Side-chain replacements in a minibinder against a polymerase nucleotidyl transferase domain-containing protein

The target is a bacterial polymerase nucleotidyl transferase domain-containing protein.

Target sequence: MDKKTTTALNRFSKKVKEFLDVEEIILFGSYAKGEQKYSSDIDIAVVVSDFEGDFLELNAKLFSIVRNIDLRIEPIILDRKNDRSGFLESIEKYGILI

Starting minibinder sequence: MSEVKRIVKNKLDRLLSLLGKSPEKKREIKNEVVKGLTDEQAEDVAILVMIAVLAVMTYKMYFAN

Backbone model:
Amino acid sequence: MDKKTTTALNRFSKKVKEFLDVEEIILFGSYAKGEQKYSSDIDIAVVVSDFEGDFLELNAKLFSIVRNIDLRIEPIILDRKNDRSGFLESIEKYGILI
Amino acid sequence: MSEVKRIVKNKLDRLLSLLGKSPEKKREIKNEVVKGLTDEQAEDVAILVMIAVLAVMTYKMYFAN
């Protein structure tokens, strides 16, 4: 994975941890599988164990971080306690911990 | 084509795939959306498409179960 993307992931992780109590941050999708193409989305799951606060406000902060760091980032907040679809379980099988 | 327009196309591809569009329709829409955009406008569009992708993914996570 290229240095620009690694730098963006590190900056994103630091900024998110400033306002969320993050259990883990998982890179998934094409970048985690090594299938990325030029300017592919960087899929990042921000996993929390206890979701507290205004969902819209927290997402607005995430979007602002993306805008200021790297527009390729596609973030999603996932609640460990509420993985009804099995999506979080699925990405943990192949995803890369940041 | 500028990098930000490529980012818009990639995010649009994700959104249109989530909406079940054919490969031909996706190509058509992606090209039309970026055709008249300045790079500043494309940044705004990238954020809007990102929000739309997240909304659709979130919806599917709740209704896929």

Every structure and every effect on binding described here comes from computation, and none is measured by experiment.

The first step combines Val53→Lys and Leu54→Gln in the binder's third helix, and the modelled interface deteriorates. Val53 rests against target Glu74, and lysine turns that contact into a salt bridge. Leu54 lies against target Phe63, Glu74, Pro75 and Ile76, whereas glutamine meets only target Phe55. Binder Met50 and Met61 also lose some packing. The losses may outweigh the new charge pair, although the effects of the two replacements cannot be separated. The starting design remains the baseline, the best design so far, on which the next step is built and against which it is judged.

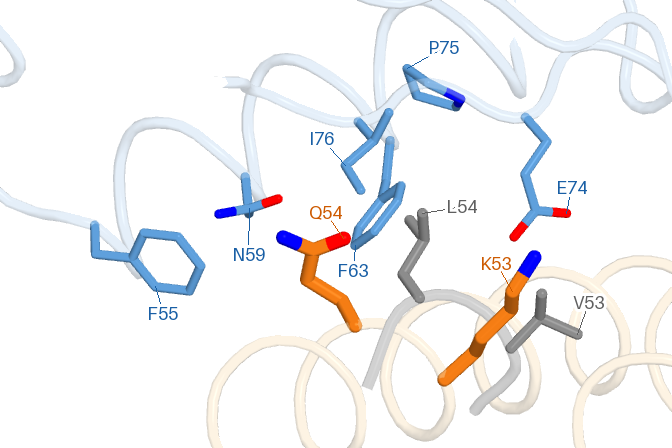
Val53→Lys and Leu54→Gln with target Phe55, Asn59, Phe63, Glu74, Pro75 and Ile76, showing old side chains in gray, new ones in orange and target residues in blue. Dashes in these pictures mark polar contacts in a single prediction; only those that persist from model to model count as bonds in the text.

Val4→Met, in the binder's first helix, is predicted to be deleterious. Valine only grazes target Leu71, and the longer methionine settles against it. Binder Glu43 also gains a salt bridge to target Arg67, but binder Leu54 loses contact with target Glu74 and Pro75. A local gain may thus be paid for by a poorer fit along another helix. Val4 stays.

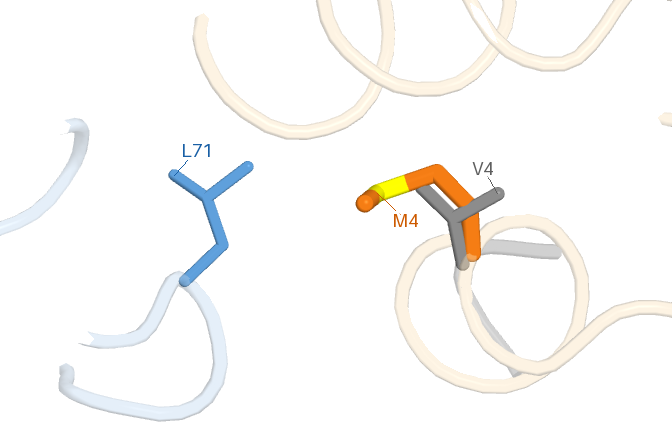
Val4→Met beside target Leu71.

With Ile7→Lys, also in the first helix, the modelled interface deteriorates sharply. Isoleucine sits against target Leu71 and Arg72. The lysine variant has no reliable placement on the target, so its contacts cannot be described. A plausible reading is that it removes nonpolar packing while bringing a positive charge close to an arginine. The baseline is unchanged.

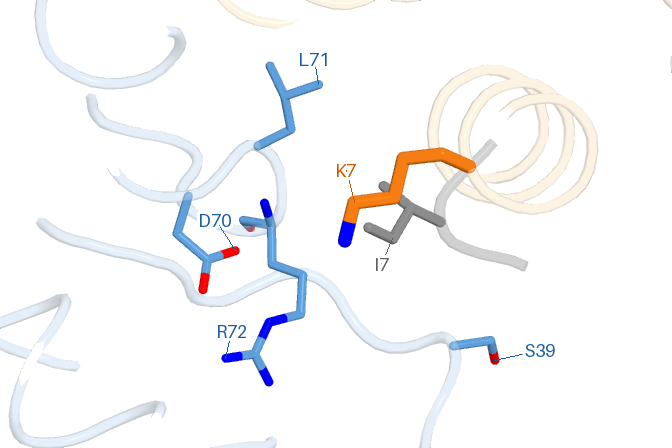
Ile7→Lys with target Ser39, Asp70, Leu71 and Arg72.

Near the start of the same helix, Glu3→Tyr is predicted to be damaging. Glutamate forms a salt bridge with target Lys4. Tyrosine gives this up, instead leaning on target Tyr38 and hydrogen bonding to target Arg72, while binder Leu54 loses its contacts with target Glu74 and Pro75. The new interactions apparently do not repay these losses, and Glu3 is retained.

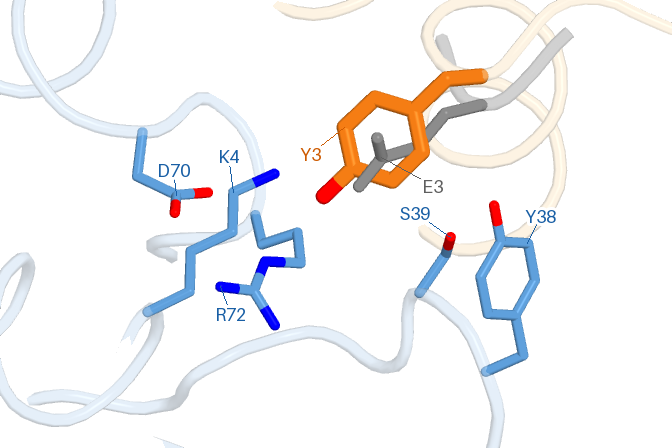
Glu3→Tyr among target Lys4, Tyr38, Ser39, Asp70 and Arg72.

The next step, Lys11→Trp in the first helix, is predicted to be strongly deleterious. Lysine pairs with target Asp41 and Glu74 and donates hydrogen bonds to the backbone of target Leu71 and Ile73. Such an oxygen-rich site suits a small, positive group on a flexible stalk. Bulky, neutral tryptophan cannot play that role, which probably explains why the variant has no dependable bound arrangement. The baseline keeps Lys11.

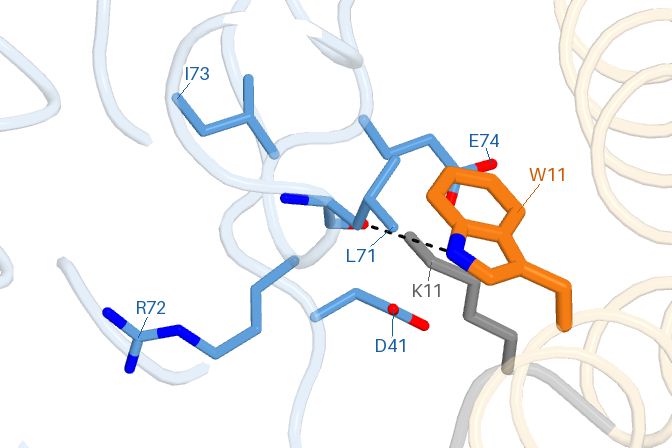
Lys11→Trp with target Asp41, Leu71, Arg72, Ile73 and Glu74.

In the third helix, Met50→Tyr makes the modelled interface deteriorate. Methionine fits among target Phe63, Val66, Glu74 and Pro75. Tyrosine loses Val66 but adds a hydrogen bond to the Pro75 backbone. Binder Arg14 gains a salt bridge to target Glu74, yet binder Val53 and Leu54 stop touching that residue, and binder Lys11 loses its bond to the backbone of target Ile73. The rigid ring seems to disturb a region that accommodates flexible methionine, so Met50 remains.

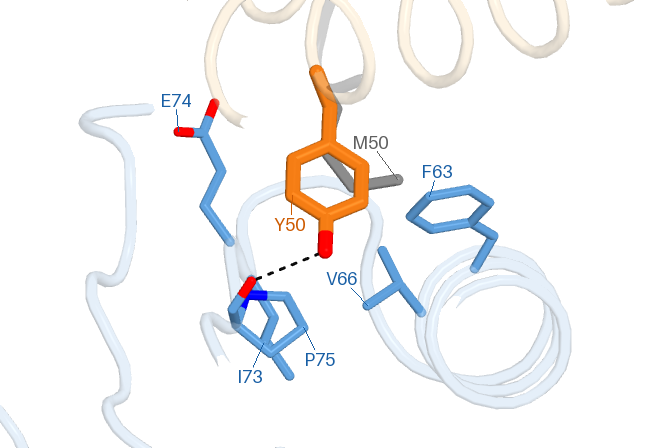
Met50→Tyr among target Phe63, Val66, Ile73, Glu74 and Pro75.

Back in the first helix, Glu3→Ile is predicted to be deleterious. The salt bridge to target Lys4 disappears, and isoleucine merely brushes target Tyr38 and Ser39. Binder Glu43 picks up a salt bridge to target Arg67, but binder Leu54 and Met61 each lose some packing. Since both tyrosine and isoleucine fall short here, the charge pair with Lys4 appears worth having. The baseline stands.

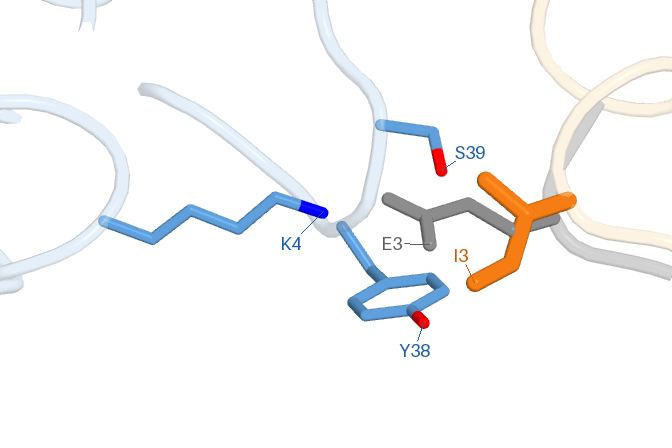
Glu3→Ile near target Lys4, Tyr38 and Ser39.

Met61→Glu, toward the end of the third helix, is predicted to be severely damaging. Methionine lies on a largely nonpolar patch formed by target Ile76, Leu78, Ser85 and Phe87. Glutamate hydrogen bonds to the side chain and backbone of Ser85, but it gives up the packing and brings its negative charge near target Asp83. Repulsion and lost hydrophobic contact probably cost more than the hydrogen bonds return. The replacement is discarded.

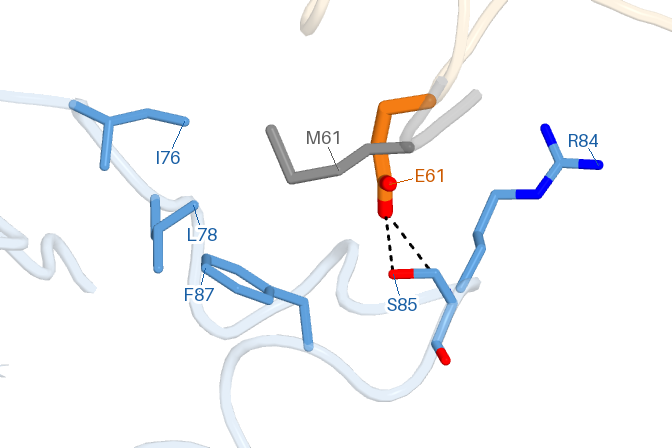
Met61→Glu with target Ile76, Leu78, Arg84, Ser85 and Phe87.

After Glu43→Leu, early in the third helix, the modelled interface deteriorates greatly. Glutamate rests against target Leu71, a partner that might seem to suit leucine, yet the variant cannot be placed on the target with confidence. That contact does not explain the result. Glu43 pairs with target Arg67 in several other variants, so its charge may matter. It stays in the baseline.

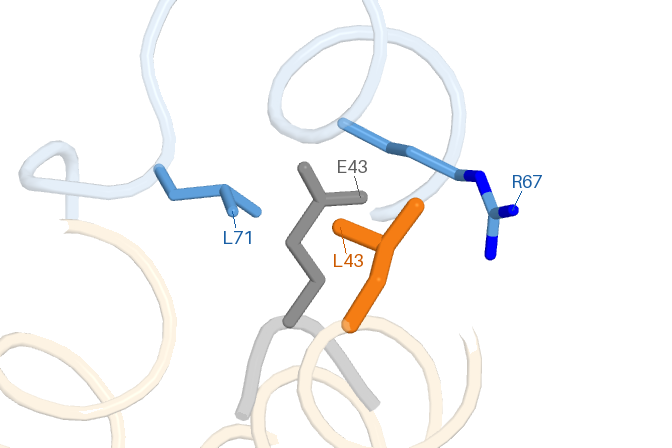
Glu43→Leu beside target Arg67 and Leu71.

Arg6→Tyr, in the first helix, is predicted to be beneficial. Arginine lies against target Tyr38 and Ser39, whereas tyrosine touches only Tyr38, and binder Leu54 loses its contact with target Glu74. The contacts alone therefore show no obvious gain. One possibility is that an aromatic ring makes a better partner for Tyr38 and gives up less freedom on binding than a long, flexible arginine does. The design with Tyr6 becomes the baseline.

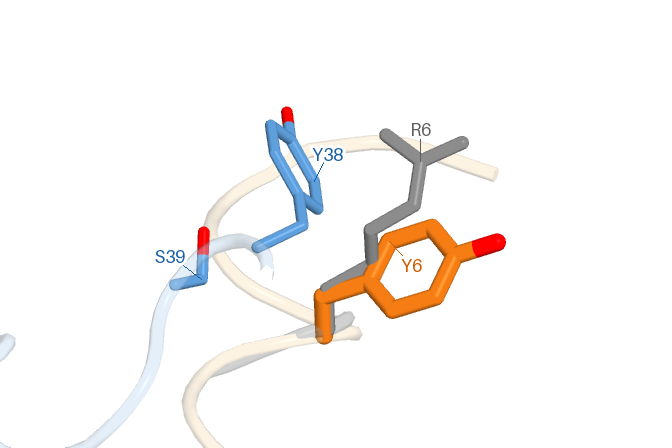
Arg6→Tyr beside target Tyr38 and Ser39.

Near the end of the third helix, Tyr62→Gln is predicted to be neutral. Tyrosine leans on target Asn82, and glutamine finds no lasting partner on the target. This suggests that the contact with Asn82 contributes little in the present baseline. With nothing gained, Tyr62 is kept.

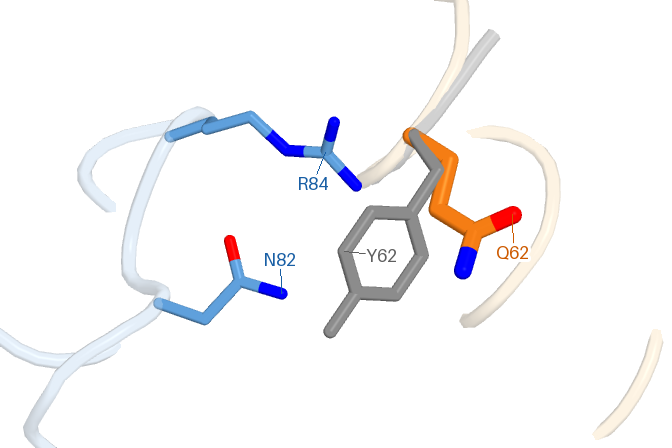
Tyr62→Gln near target Asn82 and Arg84.

The next step pairs Asp44→Glu with Met61→Ile, both in the third helix, and the modelled interface improves. Glu44 preserves the salt bridge that aspartate makes with target Arg67, using a side chain one carbon longer. Ile61 gives up methionine's packing on target Ile76, Leu78 and Ser85 but stays against target Phe87, and its backbone hydrogen bonds to Ser85. Binder Tyr62 also gains a hydrogen bond to the backbone of target Asp79. Either the longer acid or a better-seated helix end could be responsible, since neither replacement is tested alone. Both join Tyr6 in the baseline.

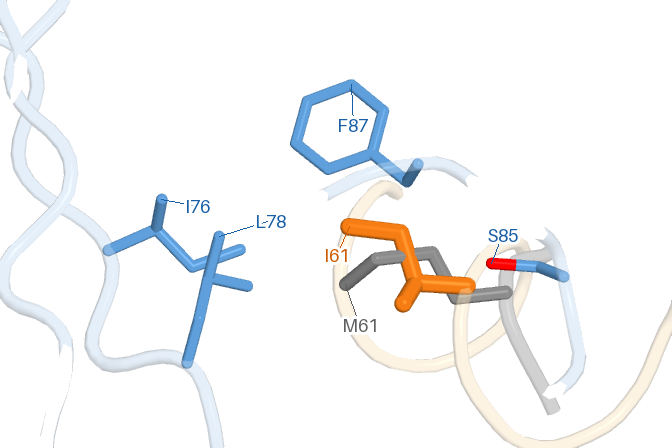
Met61→Ile with target Ile76, Leu78, Ser85 and Phe87.

Leu54→Asn, in the middle of the third helix, is predicted to be advantageous. In this baseline, leucine touches target Asn59, Phe63 and Ile76. Asparagine keeps the Phe63 contact and hydrogen bonds to Asn59 and to the backbone of target Pro75. Further along the helix, binder Met57, Thr58 and Tyr62 gain packing against target Ile76, Phe55 and Leu78, respectively. The short amide seems to satisfy polar groups at the edge of a nonpolar patch while letting its neighbors settle. The longer glutamine of the first step makes no such bonds, though it comes with Val53→Lys and in an earlier baseline. Asn54 is carried forward.

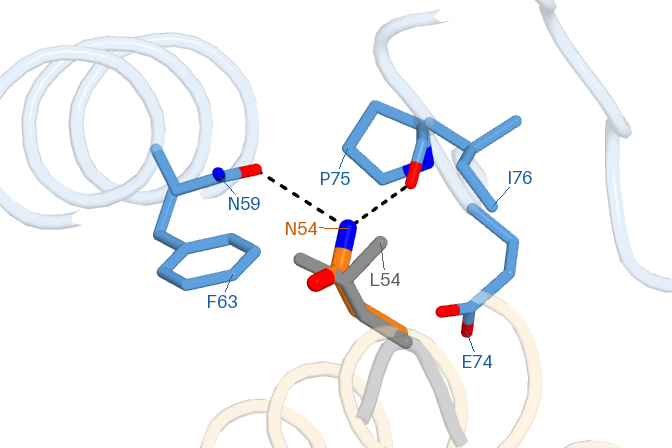
Leu54→Asn among target Asn59, Phe63, Glu74, Pro75 and Ile76.

In the first helix, Asn10→His is predicted to be tolerated, with no real change from the baseline. Asparagine hydrogen bonds to the backbone of target Tyr38 and Ser39. Histidine keeps the bond to Tyr38 and exchanges the other for packing against target Ser39 and Ser40. The trade appears to be about even, and Asn10 stays.

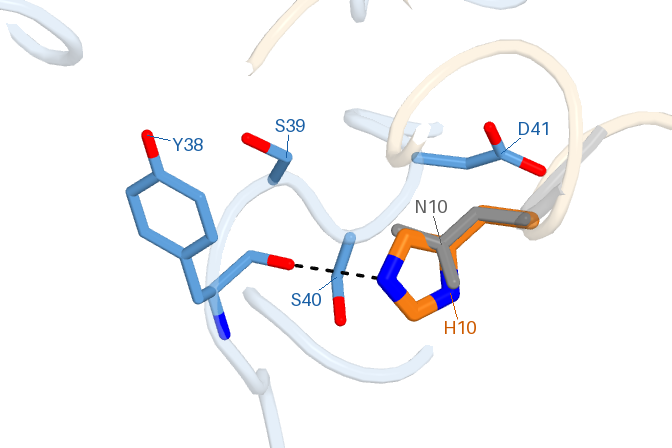
Asn10→His with target Tyr38, Ser39, Ser40 and Asp41.

With Ile61→Asn in the third helix, the modelled interface deteriorates markedly. Asparagine offers a side-chain hydrogen bond to target Ser85 in place of isoleucine's backbone bond, but the packing against target Phe87 is gone. Binder Tyr62 also loses target Leu78. As with glutamate at this position, a polar contact seems a poor substitute for a hydrophobic side chain. Ile61 remains.

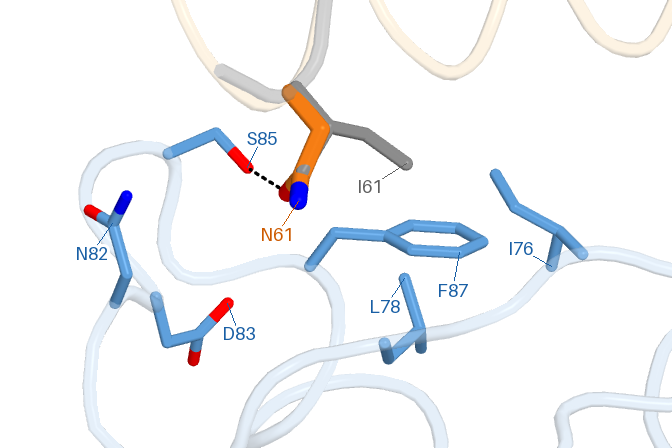
Ile61→Asn among target Ile76, Leu78, Asn82, Asp83, Ser85 and Phe87.

Ile51→Met, also in the third helix, leaves the modelled interface essentially unchanged. Both side chains lie against target Phe63, which suggests that either a branched or an unbranched nonpolar group can cover this part of the ring. The baseline keeps Ile51.

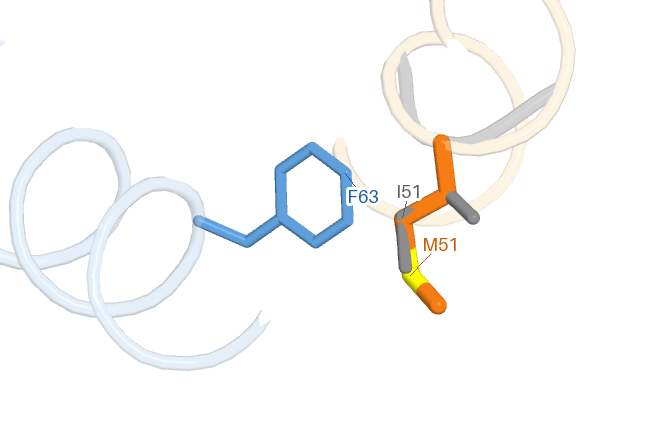
Ile51→Met beside target Phe63.

Further along that helix, Ile61→Arg is predicted to be highly deleterious. Arginine retains both the backbone hydrogen bond to target Ser85 and the contact with target Phe87, so the losses appear elsewhere. Binder Asn54 no longer bonds to target Asn59, and binder Met57 and Tyr62 come away from target Ile76 and Leu78. A long, charged side chain may keep this stretch of helix from seating closely. Together with the glutamate and asparagine results, this points to a preference for a nonpolar residue, and Ile61 is retained.

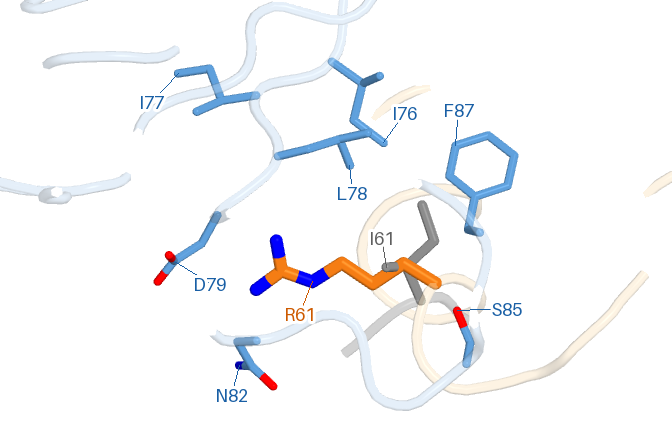
Ile61→Arg with target Ile76, Ile77, Leu78, Asp79, Asn82, Ser85 and Phe87.

Combining Ile7→Glu in the first helix with Asn54→Lys in the third is predicted to be severely damaging. In the baseline, Ile7 lies against target Leu71 and Arg72, while Asn54 touches target Phe63 and bonds to target Asn59 and Pro75. No trustworthy complex emerges for the variant, so its contacts are unknown, and neither replacement can be singled out. The result is consistent with position 7 disfavoring charge, as Ile7→Lys suggests, but a lysine at position 54 could also be responsible. Neither is adopted.

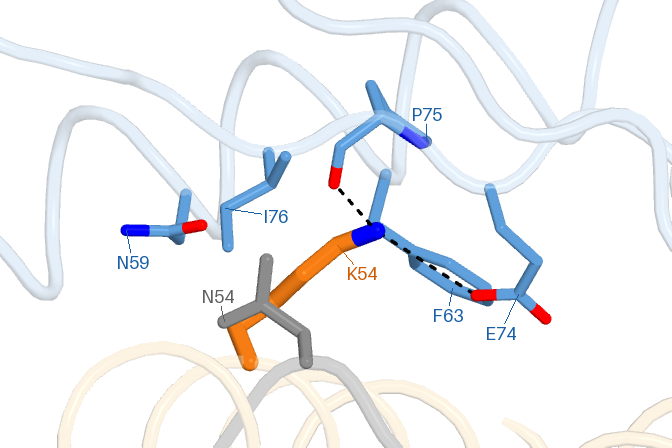
Asn54→Lys among target Asn59, Phe63, Glu74, Pro75 and Ile76.

The best design overall carries Arg6→Tyr, Asp44→Glu, Leu54→Asn and Met61→Ile. Its interface is modelled with confidence and is predicted to be far better than that of the starting design.

Final minibinder sequence: MSEVKYIVKNKLDRLLSLLGKSPEKKREIKNEVVKGLTDEQAEEVAILVMIAVNAVMTYKIYFAN

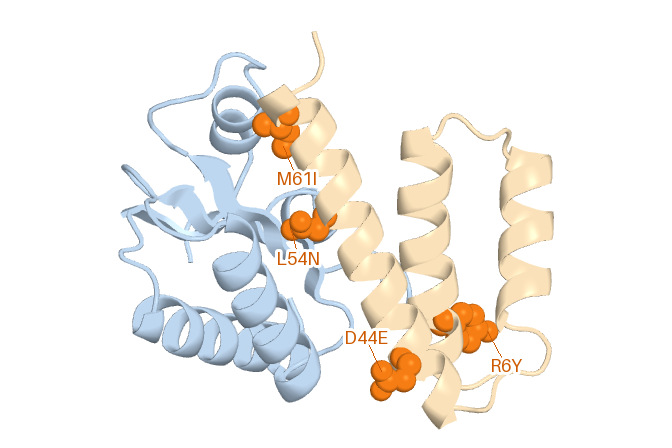
The whole final complex, with the target in pale blue, the binder in pale orange and the side chains that differ from the start as orange spheres.

Against this target, the predictions favor a binder that presents two helices with different chemistry. The first supplies most of the charge pairs. Binder Lys11 engages target Asp41, Glu74 and the backbone from Leu71 to Ile73, and binder Glu3 pairs with target Lys4. Binder Arg14 pairs with target Asp41 and Asp43, although no step tests it. Between these charges, the models favor a nonpolar Ile7 against target Leu71 and Arg72 and an aromatic Tyr6 against target Tyr38. Binder position 10 accepts either asparagine or histidine as a partner for the target's loop backbone.

Along the third helix, the predictions favor acids at binder positions 43 and 44, near target Leu71 and Arg67, followed by a mostly hydrophobic face. This includes the untested Ile47, a flexible Met50 among target Phe63, Val66 and Pro75, and isoleucine or methionine at position 51. Within that face, a short amide at binder position 54 reaches target Asn59 and the Pro75 backbone, while position 61 calls for a nonpolar side chain such as isoleucine against target Phe87.

On the binder, the predictions argue against charge at position 7, polar or charged residues at 61, large rings at 11 or 50, a longer side chain such as methionine at 4, and removal of the acids at 3 and 43. They also favor judging each replacement across the whole interface, because a new hydrogen bond or salt bridge often comes with lost packing elsewhere.